# Reading an antibody interface with acylphosphatase

The target is a bacterial acylphosphatase: MQVRAQIHGRVQGVFFRAWTQETAQRLGLKGWVRNCQDGSVELLAQGSKEVLEEFLQHCRQGPPAAQVSGVETEWVETGVDYVNFSVRY

The starting antibody Fv, numbered sequentially along each chain: VH: QITLKESGPTLVKPTQTLTLTCTFSGFSLSTIGVSVSWIRQPPGKALEWLALITWVDIKSNNPSLKSRLTVTKDTSKNQVVLTMTNMDPVDTATYYCARSARLGLSDYWGQGTLVTVSS VL: DIQMTQSPSSLSTSVGDRVTITCRASQGIEDYLAWYQQKPGKAPKLLIYEADTLQSGVASRFSGSGSGTDFTFTISSLQPEDVATYFCQQYSITSSTFGQGTKLEIK

This is the structural model for those sequences.
């Protein structure tokens, strides 16, 4: 399973990407996270649906300094298999 | 067959640190999606969620108490430990641990232990 | 943080009556809503999760409904053993909030 998420709020400049990578690695998920020009954070994660749903709940909270106002999700078919979870710039 | 039991002191003085241990059997905290929660209930009052620790050691604390709470686990002993600092008489409550599944749903509860905070 | 407002705070009614208890969330919680029964001196017992799904082993007279912010718990025909306090809970792995409870008594 694969999910794409767009995370809104005060989510840049608060270590969100590094926190996301660490959280995904603990959960055994693959994919990536990046900052967007509109101030949001976008991620794509691959794993089982159960673990992806758990991960998304963590993302709704975010790291301590973040203030997440919304998370938009799109469940997508897996195309490219990622081998790690990386920060994209 | 799933059981949880809270243990620790039943009387604590104001300003002291409370340490409670949840010992469980019939499940593993290494199982995907499983977590353990701490919940308290002052006598005659509502339940208050305190903290949760997941199967991958990710921790979440009630934001109103966040600096006072520490939760840790010892998977080899089937134990989860709650530490709560700077206890006050308003913290007098029955403290429960519970198994949580389905994204944080508490489906099995310990019997609870009453902790009284008084001078 | 999410606040759960439960009403009524207490209720006294007769065996056989229909009982309705409501919970309102301060923001949308989809169906991450549970209902618990708690008898004096006992731990809470899970009755309903995902707003409307009955826990295994729970009597069919208990039911739940709702999504988003407004949720309802119903006992279709009150039995003497249903005297208890009932709580709703918004649940997640990052934060959770209980309603203040509804004390149910029989006249």
């Amino acid at each position: 399973m694969q999910v794409r998420a767009q995370i809104h709020g005060r989510v840049q400049g608060v270590f969100f990407r590094a926190w996301t990578q660490e959280t995904a690695q603990r959960l055994g998920l693959k994919g990536w996270v990046r900052n967007c020009q509109d101030g949001s954070v976008e991620l794509l994660a691959q794993g089982s649906k159960e673990v992806l749903e758990e991960f998304l709940q963590h993302c709704r909270q975010g790291p301590p300094a973040a203030q997440v106002s919304g998370v938009e999700t799109e469940w997508v078919e897996t195309g490219v298999d990622y081998v790690n979870f990386s920060v994209r710039y | 067959q799933i059981t949880l039991k809270e243990s620790g002191p039943t009387l604590v003085k104001p300003t002291q640190t409370l340490t409670l241990t949840c010992t469980f059997s019939g499940f593993s905290l290494s199982t995907i999606g499983v977590s353990v929660s701490w919940i308290r209930q002052p006598p005659g009052k509502a339940l208050e969620w305190l903290a949760l620790i997941t199967w991958v050691d990710i921790k979440s604390n009630n934001p109103s108490l966040k600096s006072r709470l520490t939760v840790t686990k010892d998977t080899s002993k089937n134990q989860v430990v709650l530490t709560m600092t700077n206890m006050d008489p308003v913290d007098t409550a029955t403290y429960y641990c519970a198994r949580s599944a389905r994204l944080g749903l508490s489906d099995y509860w310990g019997q609870g232990t009453l902790v009284t905070v008084s001078s | 943080d999410i606040q759960m407002t439960q009403s009524p705070s207490s209720l006294s009614t007769s065996v056989g009556d229909r009982v309705t208890i409501t919970c309102r969330a301060s923001q949308g919680i989809e169906d991450y809503l549970a209902w618990y029964q708690q008898k004096p001196g006992k731990a809470p017992k899970l009755l309903i999760y995902e707003a409307d799904t009955l826990q295994s082993g729970v009597a069919s007279r208990f039911s739940g409904s709702g999504s988003g912010t407004d949720f309802t718990f119903t006992i279709s025909s009150l039995q003497p053993e249903d005297v208890a306090t009932y709580f709703c809970q918004q649940y997640s792995i990052t934060s959770s909030t209980f309603g203040q409870g509804t004390k149910l008594e029989i006249k």

Every structure and effect described here is a computed prediction, with nothing measured in a laboratory.

## CDR-L3 and its neighbouring loops

Relative to the starting design, VH Asp57Ser + VL Ser92Phe is predicted to strengthen the association with the target. In CDR-H2, VH Ser57 keeps the backbone hydrogen bond that aspartate makes to target Arg26. In CDR-L3, VL Ser92 only grazes target Gln57, whereas phenylalanine lies against target Arg60 and forms a backbone hydrogen bond with it. An aromatic ring offers a broad surface for arginine's long side chain, although this pair alone cannot show which substitution helps.

Nearby contacts shift too. VH Leu103 and VL Tyr91 gain backbone hydrogen bonds to target Gln57, VH Leu103 trades target Glu53 for His58, and VL Ile93 stops packing against target Glu54 and Gln57. Both substitutions carry forward into the parent, the best design so far, on which each new variant is built.

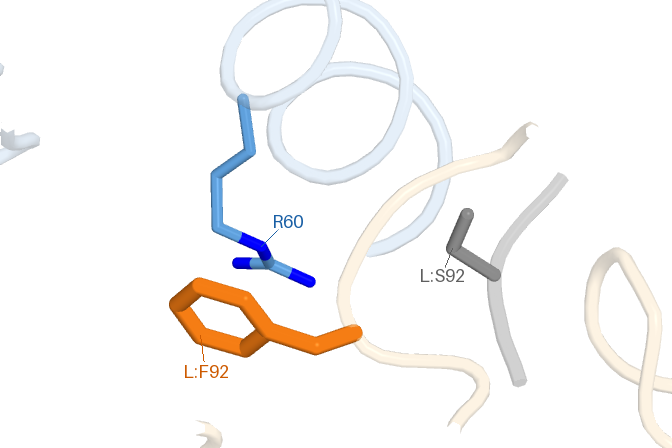
VL Ser92Phe beside target Arg60, with the old binder laid onto the new pose, the old side chain gray, the new one orange and the target blue. Dashes in these pictures mark polar contacts in a single prediction; the text goes by what most predictions agree on, which may be fewer bonds.

VL Ser95Asp, in CDR-L3, weakens predicted binding. Serine and aspartate both make a backbone hydrogen bond to target Gln61, so the contacts do not explain the loss. One possibility is that the added negative charge is costly to hold at the interface without a compensating partner.

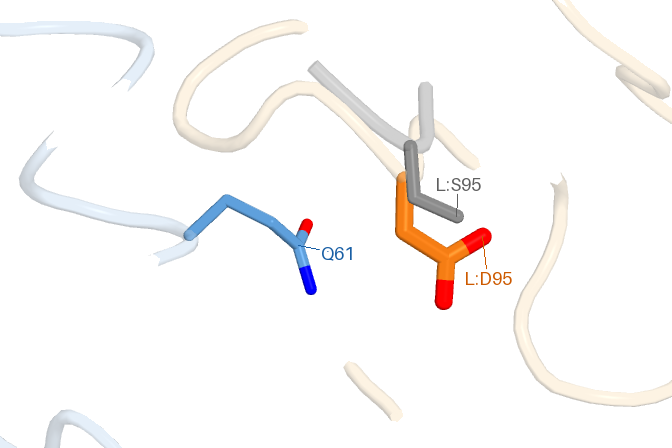
VL Ser95Asp beside target Gln61.

With the parent as the baseline, VL Phe92Trp keeps expected affinity about level. Tryptophan preserves the packing and backbone hydrogen bond with target Arg60 and also reaches target Gly70. Either aromatic ring seems to serve the arginine, and the extra reach brings no clear benefit. The parent keeps phenylalanine.

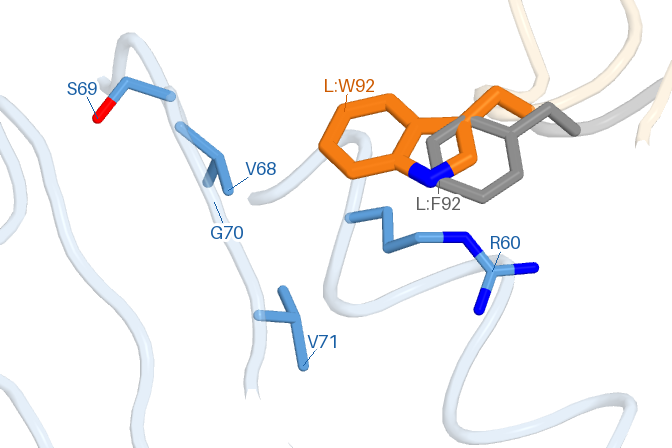
VL Phe92Trp with target Arg60 and the stretch from Val68 to Val71.

The model estimates that VL Tyr32Gln + VL Phe92Gln diminishes binding. In the parent, both rings rest against target Arg60, with the tyrosine reaching in from CDR-L1. VL Gln32 makes no lasting contact, while VL Gln92 still touches the arginine but loses the backbone hydrogen bond. Flexible amides may support Arg60 less well than flat rings, though the cost cannot be divided between the two positions.

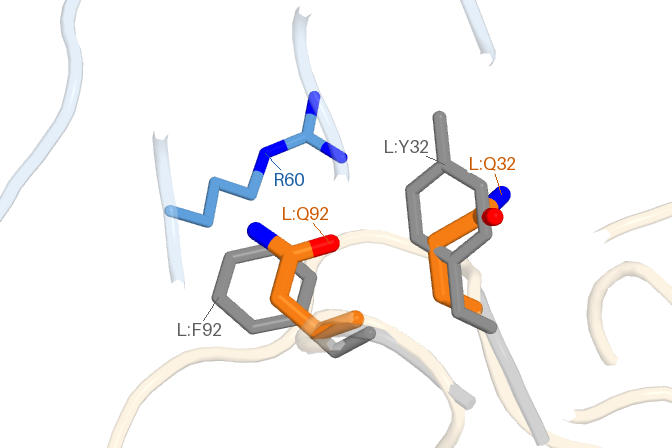
VL Tyr32Gln + VL Phe92Gln around target Arg60.

## Along the target helix from Glu53 to Gln61

The variant with VH Ile58Gln + VL Ser95Leu is a far weaker predicted hit than the parent. VH Ile58 normally sits against target Arg26, Leu27 and His58, and VL Ser95 has its backbone hydrogen bond to target Gln61. The variant cannot be placed reliably on the target, so its contacts are unknown. A polar group in a hydrophobic contact could be responsible, as could added bulk at the small serine.

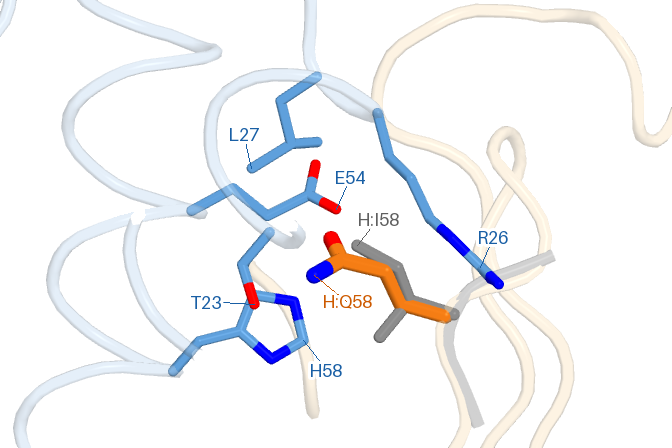
VH Ile58Gln laid onto the parent's pose, near target Thr23, Arg26, Leu27, Glu54 and His58.

When the binder is modified through VL Tyr91Leu, its computed affinity rises. This CDR-L3 position makes a backbone hydrogen bond to target Gln57 with either side chain. The differences appear in CDR-H3, where VH Arg102 gains a salt bridge to target Glu53 and VH Leu103 loses its packing against target His58. The smaller leucine may let the adjacent loops settle so that the opposite charges meet, an example of how a substitution can act indirectly. This variant becomes the parent.

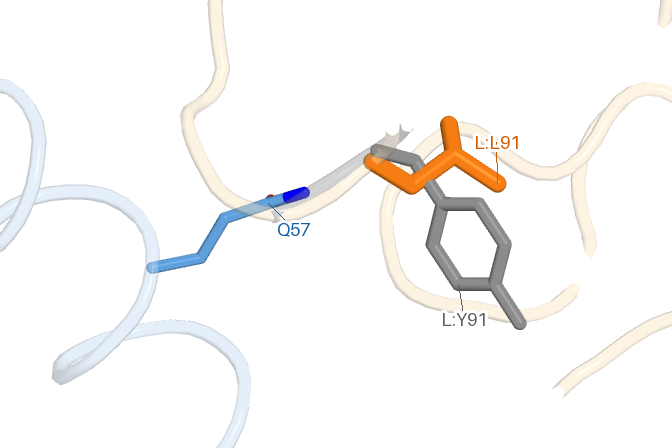
VL Tyr91Leu beside target Gln57.

Relative to this new parent, VL Tyr32Ile + VL Ile93Trp greatly weakens the modelled association. Before the change, VL Tyr32 leans on target Arg60, and VL Ile93 fits against target Arg60 and Gln61. Afterwards, no dependable bound arrangement emerges. Removing one ring may leave the arginine less supported, and adding a larger one next door may crowd the helix, but neither effect is isolated.

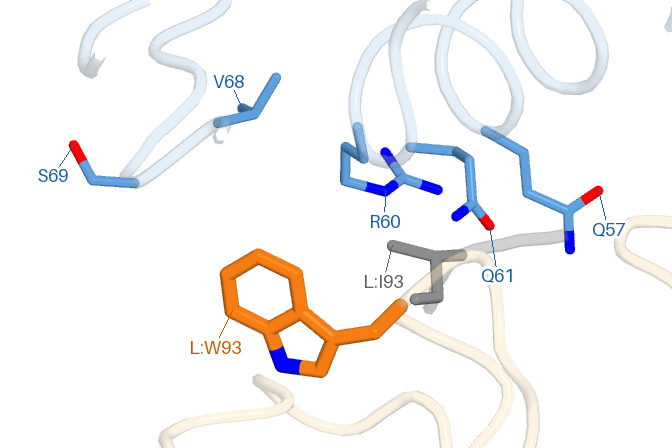
VL Ile93Trp laid onto the parent's pose, near target Gln57, Arg60, Gln61, Val68 and Ser69.

## The patches around target Arg26 and Arg60

VH Val56Ile, in CDR-H2, is predicted to weaken binding. Isoleucine retains valine's packing against target Arg26 and Leu27, along with the backbone hydrogen bond to Arg26. However, nearby VH Ile58 loses its packing against both residues, while VL Tyr32 gains a hydrogen bond to target Arg60. The patch appears to fit so closely that one extra carbon can displace a neighbour.

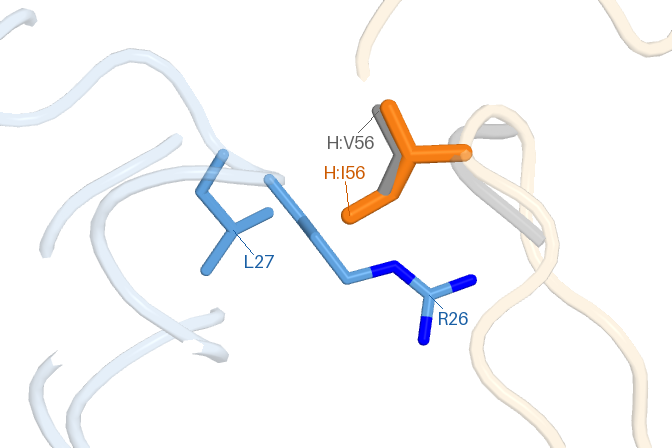
VH Val56Ile beside target Arg26 and Leu27.

With the parent as the baseline, VH Val56Gln + VL Ile93Asn sharply lowers expected affinity. Both substitutions replace a branched hydrophobic side chain with a polar amide, one facing target Arg26 and Leu27, the other target Arg60 and Gln61. The resulting complex is too uncertain to describe. Amides are costly to bury without hydrogen-bond partners, which could matter at either site.

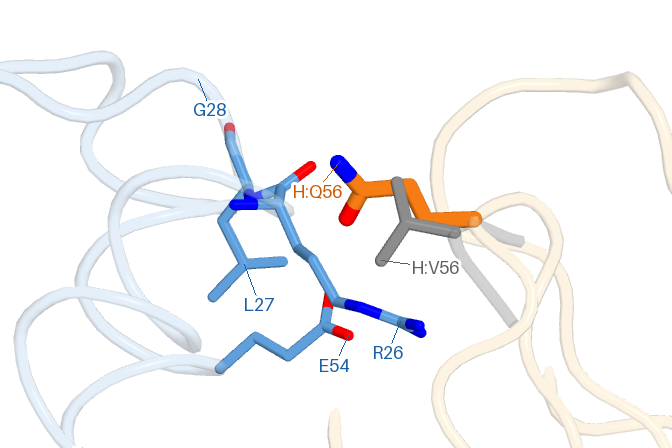
VH Val56Gln laid onto the parent's pose, near target Arg26, Leu27, Gly28 and Glu54.

The model estimates that VL Asp52Ser + VL Phe92Ser greatly diminishes binding. VL Asp52, in CDR-L2, has no consistent contact with the target, whereas VL Phe92 engages target Arg60 directly. That makes the missing ring the likelier cause, but with two changes and no trustworthy structure, this variant cannot settle the matter.

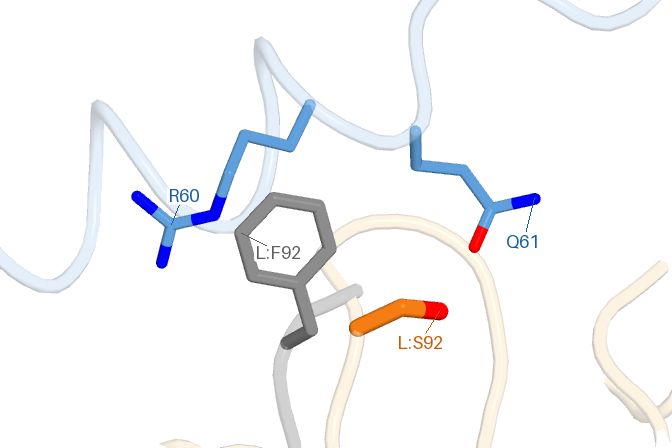
VL Phe92Ser laid onto the parent's pose, near target Arg60 and Gln61.

The variant with VL Ile93Leu is a far weaker predicted hit than the parent. Leucine still lies against target Arg60 and Gln61 and adds a backbone hydrogen bond to target Gln57. VL Thr94 gains packing and a backbone hydrogen bond with target Gln61, and VH Leu103 regains target His58. These contacts do not account for the drop. Isoleucine's branch near the backbone may help shape CDR-L3, and a richer set of contacts need not mean a better design.

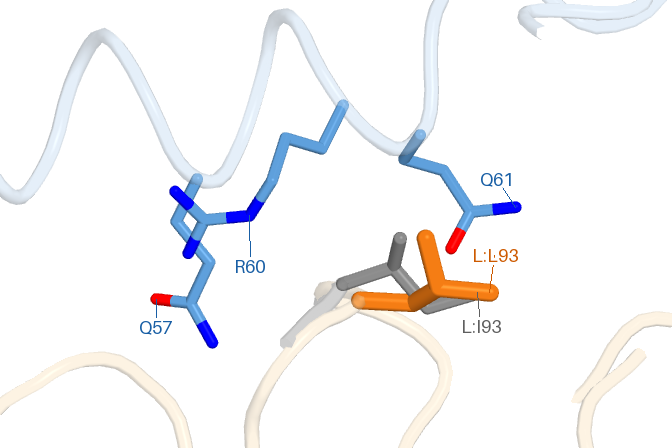
VL Ile93Leu among target Gln57, Arg60 and Gln61.

When the binder is modified through VL Phe92Ser alone, its computed affinity falls steeply. Restoring the starting serine removes the ring that covers target Arg60, and the binder no longer has a convincing placement. The loss therefore needs no change at VL Asp52. Together with the tolerance for tryptophan, this suggests that the parent depends on an aromatic surface at VL position 92.

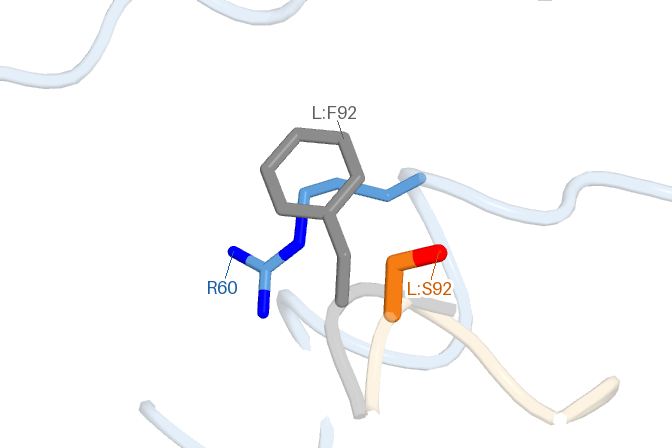
VL Phe92Ser laid onto the parent's pose beside target Arg60.

Relative to the parent, VH Val56Gln alone greatly weakens the modelled association. Valine nestles against target Arg26 and Leu27, while the glutamine variant yields no reliable complex, even with VL Ile93 intact. Since isoleucine also falls short, though less severely, this position seems to favor a side chain that is both compact and nonpolar.

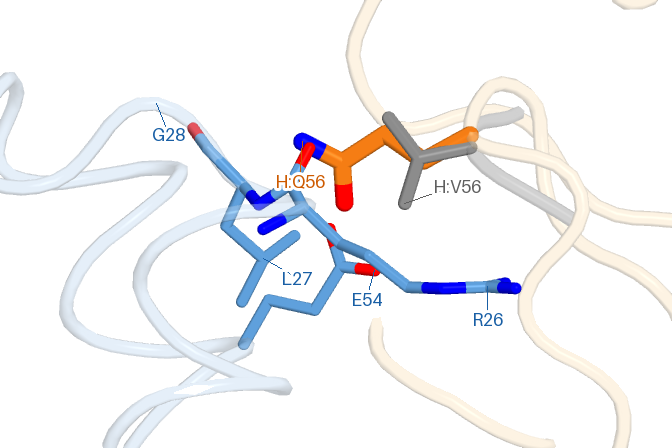
VH Val56Gln laid onto the parent's pose, with target Arg26, Leu27, Gly28 and Glu54.

## Around target Glu54 and His58

VH Trp55Tyr, in CDR-H2, is predicted to weaken binding greatly. Tryptophan rests on target Leu27 and hydrogen bonds to target Glu54. Tyrosine does both and also packs against Glu54, but neighbouring VH Val56 loses its contact with Leu27. The larger indole may hold the loop in a geometry that tyrosine cannot reproduce, although the visible change is modest for so large a loss.

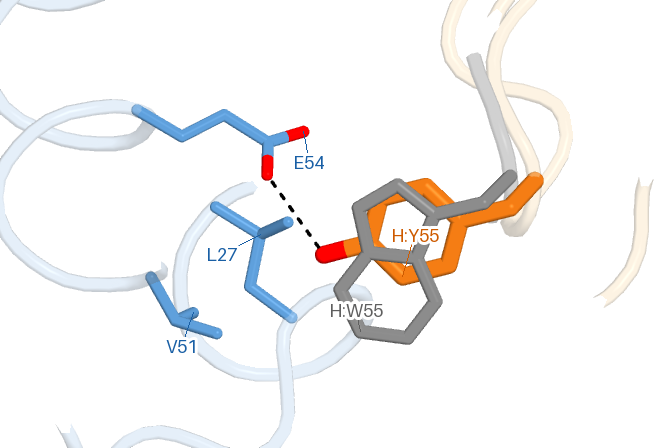
VH Trp55Tyr among target Leu27, Val51 and Glu54.

With the parent as the baseline, VL Thr94Gln lowers expected affinity. Glutamine keeps this CDR-L3 position against target Gln57 and His58, adding a hydrogen bond to His58 and a backbone hydrogen bond to target Gln61. Those gains leave the outcome unexplained. Perhaps ordering a longer side chain and stripping away its water costs more than the bonds return. The parent keeps threonine.

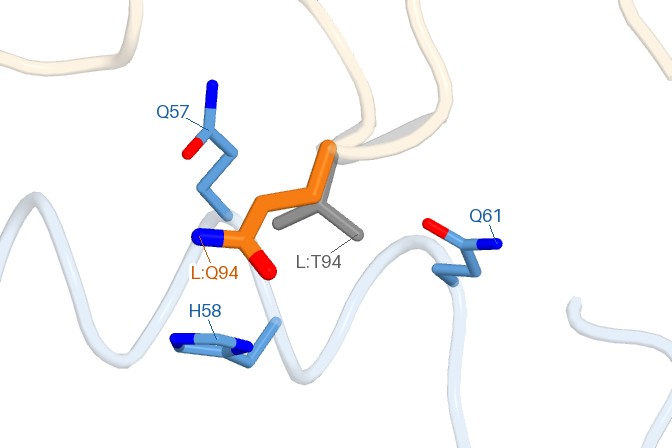
VL Thr94Gln beside target Gln57, His58 and Gln61.

## The whole interface

The best design carries VH Asp57Ser + VL Tyr91Leu + VL Ser92Phe. It is predicted to bind far better than the start, and its interface is modelled with confidence.

Its sequence is: VH: QITLKESGPTLVKPTQTLTLTCTFSGFSLSTIGVSVSWIRQPPGKALEWLALITWVSIKSNNPSLKSRLTVTKDTSKNQVVLTMTNMDPVDTATYYCARSARLGLSDYWGQGTLVTVSS VL: DIQMTQSPSSLSTSVGDRVTITCRASQGIEDYLAWYQQKPGKAPKLLIYEADTLQSGVASRFSGSGSGTDFTFTISSLQPEDVATYFCQQLFITSSTFGQGTKLEIK

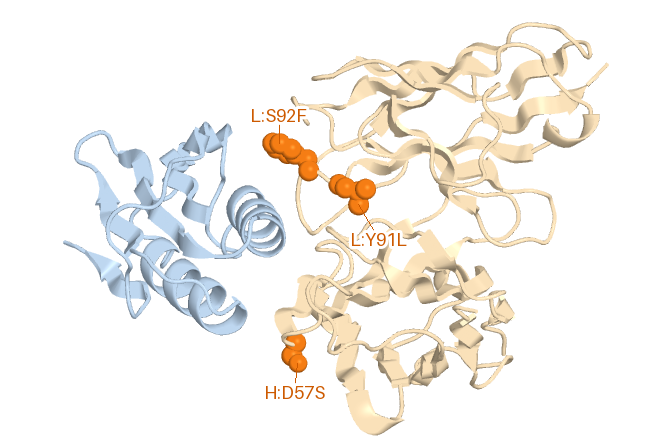
The whole complex, with the target pale blue, the binder pale orange and the side chains that differ from the start as orange spheres.

The predictions favor closely fitted packing at two patches. Around target Arg26 and Leu27, they favor tryptophan at VH 55, which also bonds to target Glu54, and compact valine at VH 56, with VH Ile58 packing alongside. Around target Arg60 and Gln61, they favor an aromatic ring at VL 92 and isoleucine at VL 93, with VL Tyr32 flanking the arginine. The evidence for VH Ser57, VH Ile58 and VL Tyr32 is less direct, because those positions change only in paired substitutions.

Elsewhere along the helix, the favored design has leucine at VL 91, which joins VH Leu103 in making backbone hydrogen bonds to target Gln57, and a positive VH Arg102 paired with target Glu53. Small hydroxyl side chains fare best among those tried at VL 94 and 95.

The predictions argue against losing the ring at VL 92, enlarging VH 56, lengthening VL 94 or placing a negative charge at VL 95. Even conservative swaps such as VL Ile93Leu and VH Trp55Tyr are costly, suggesting that this surface rewards precise shape more than added contacts.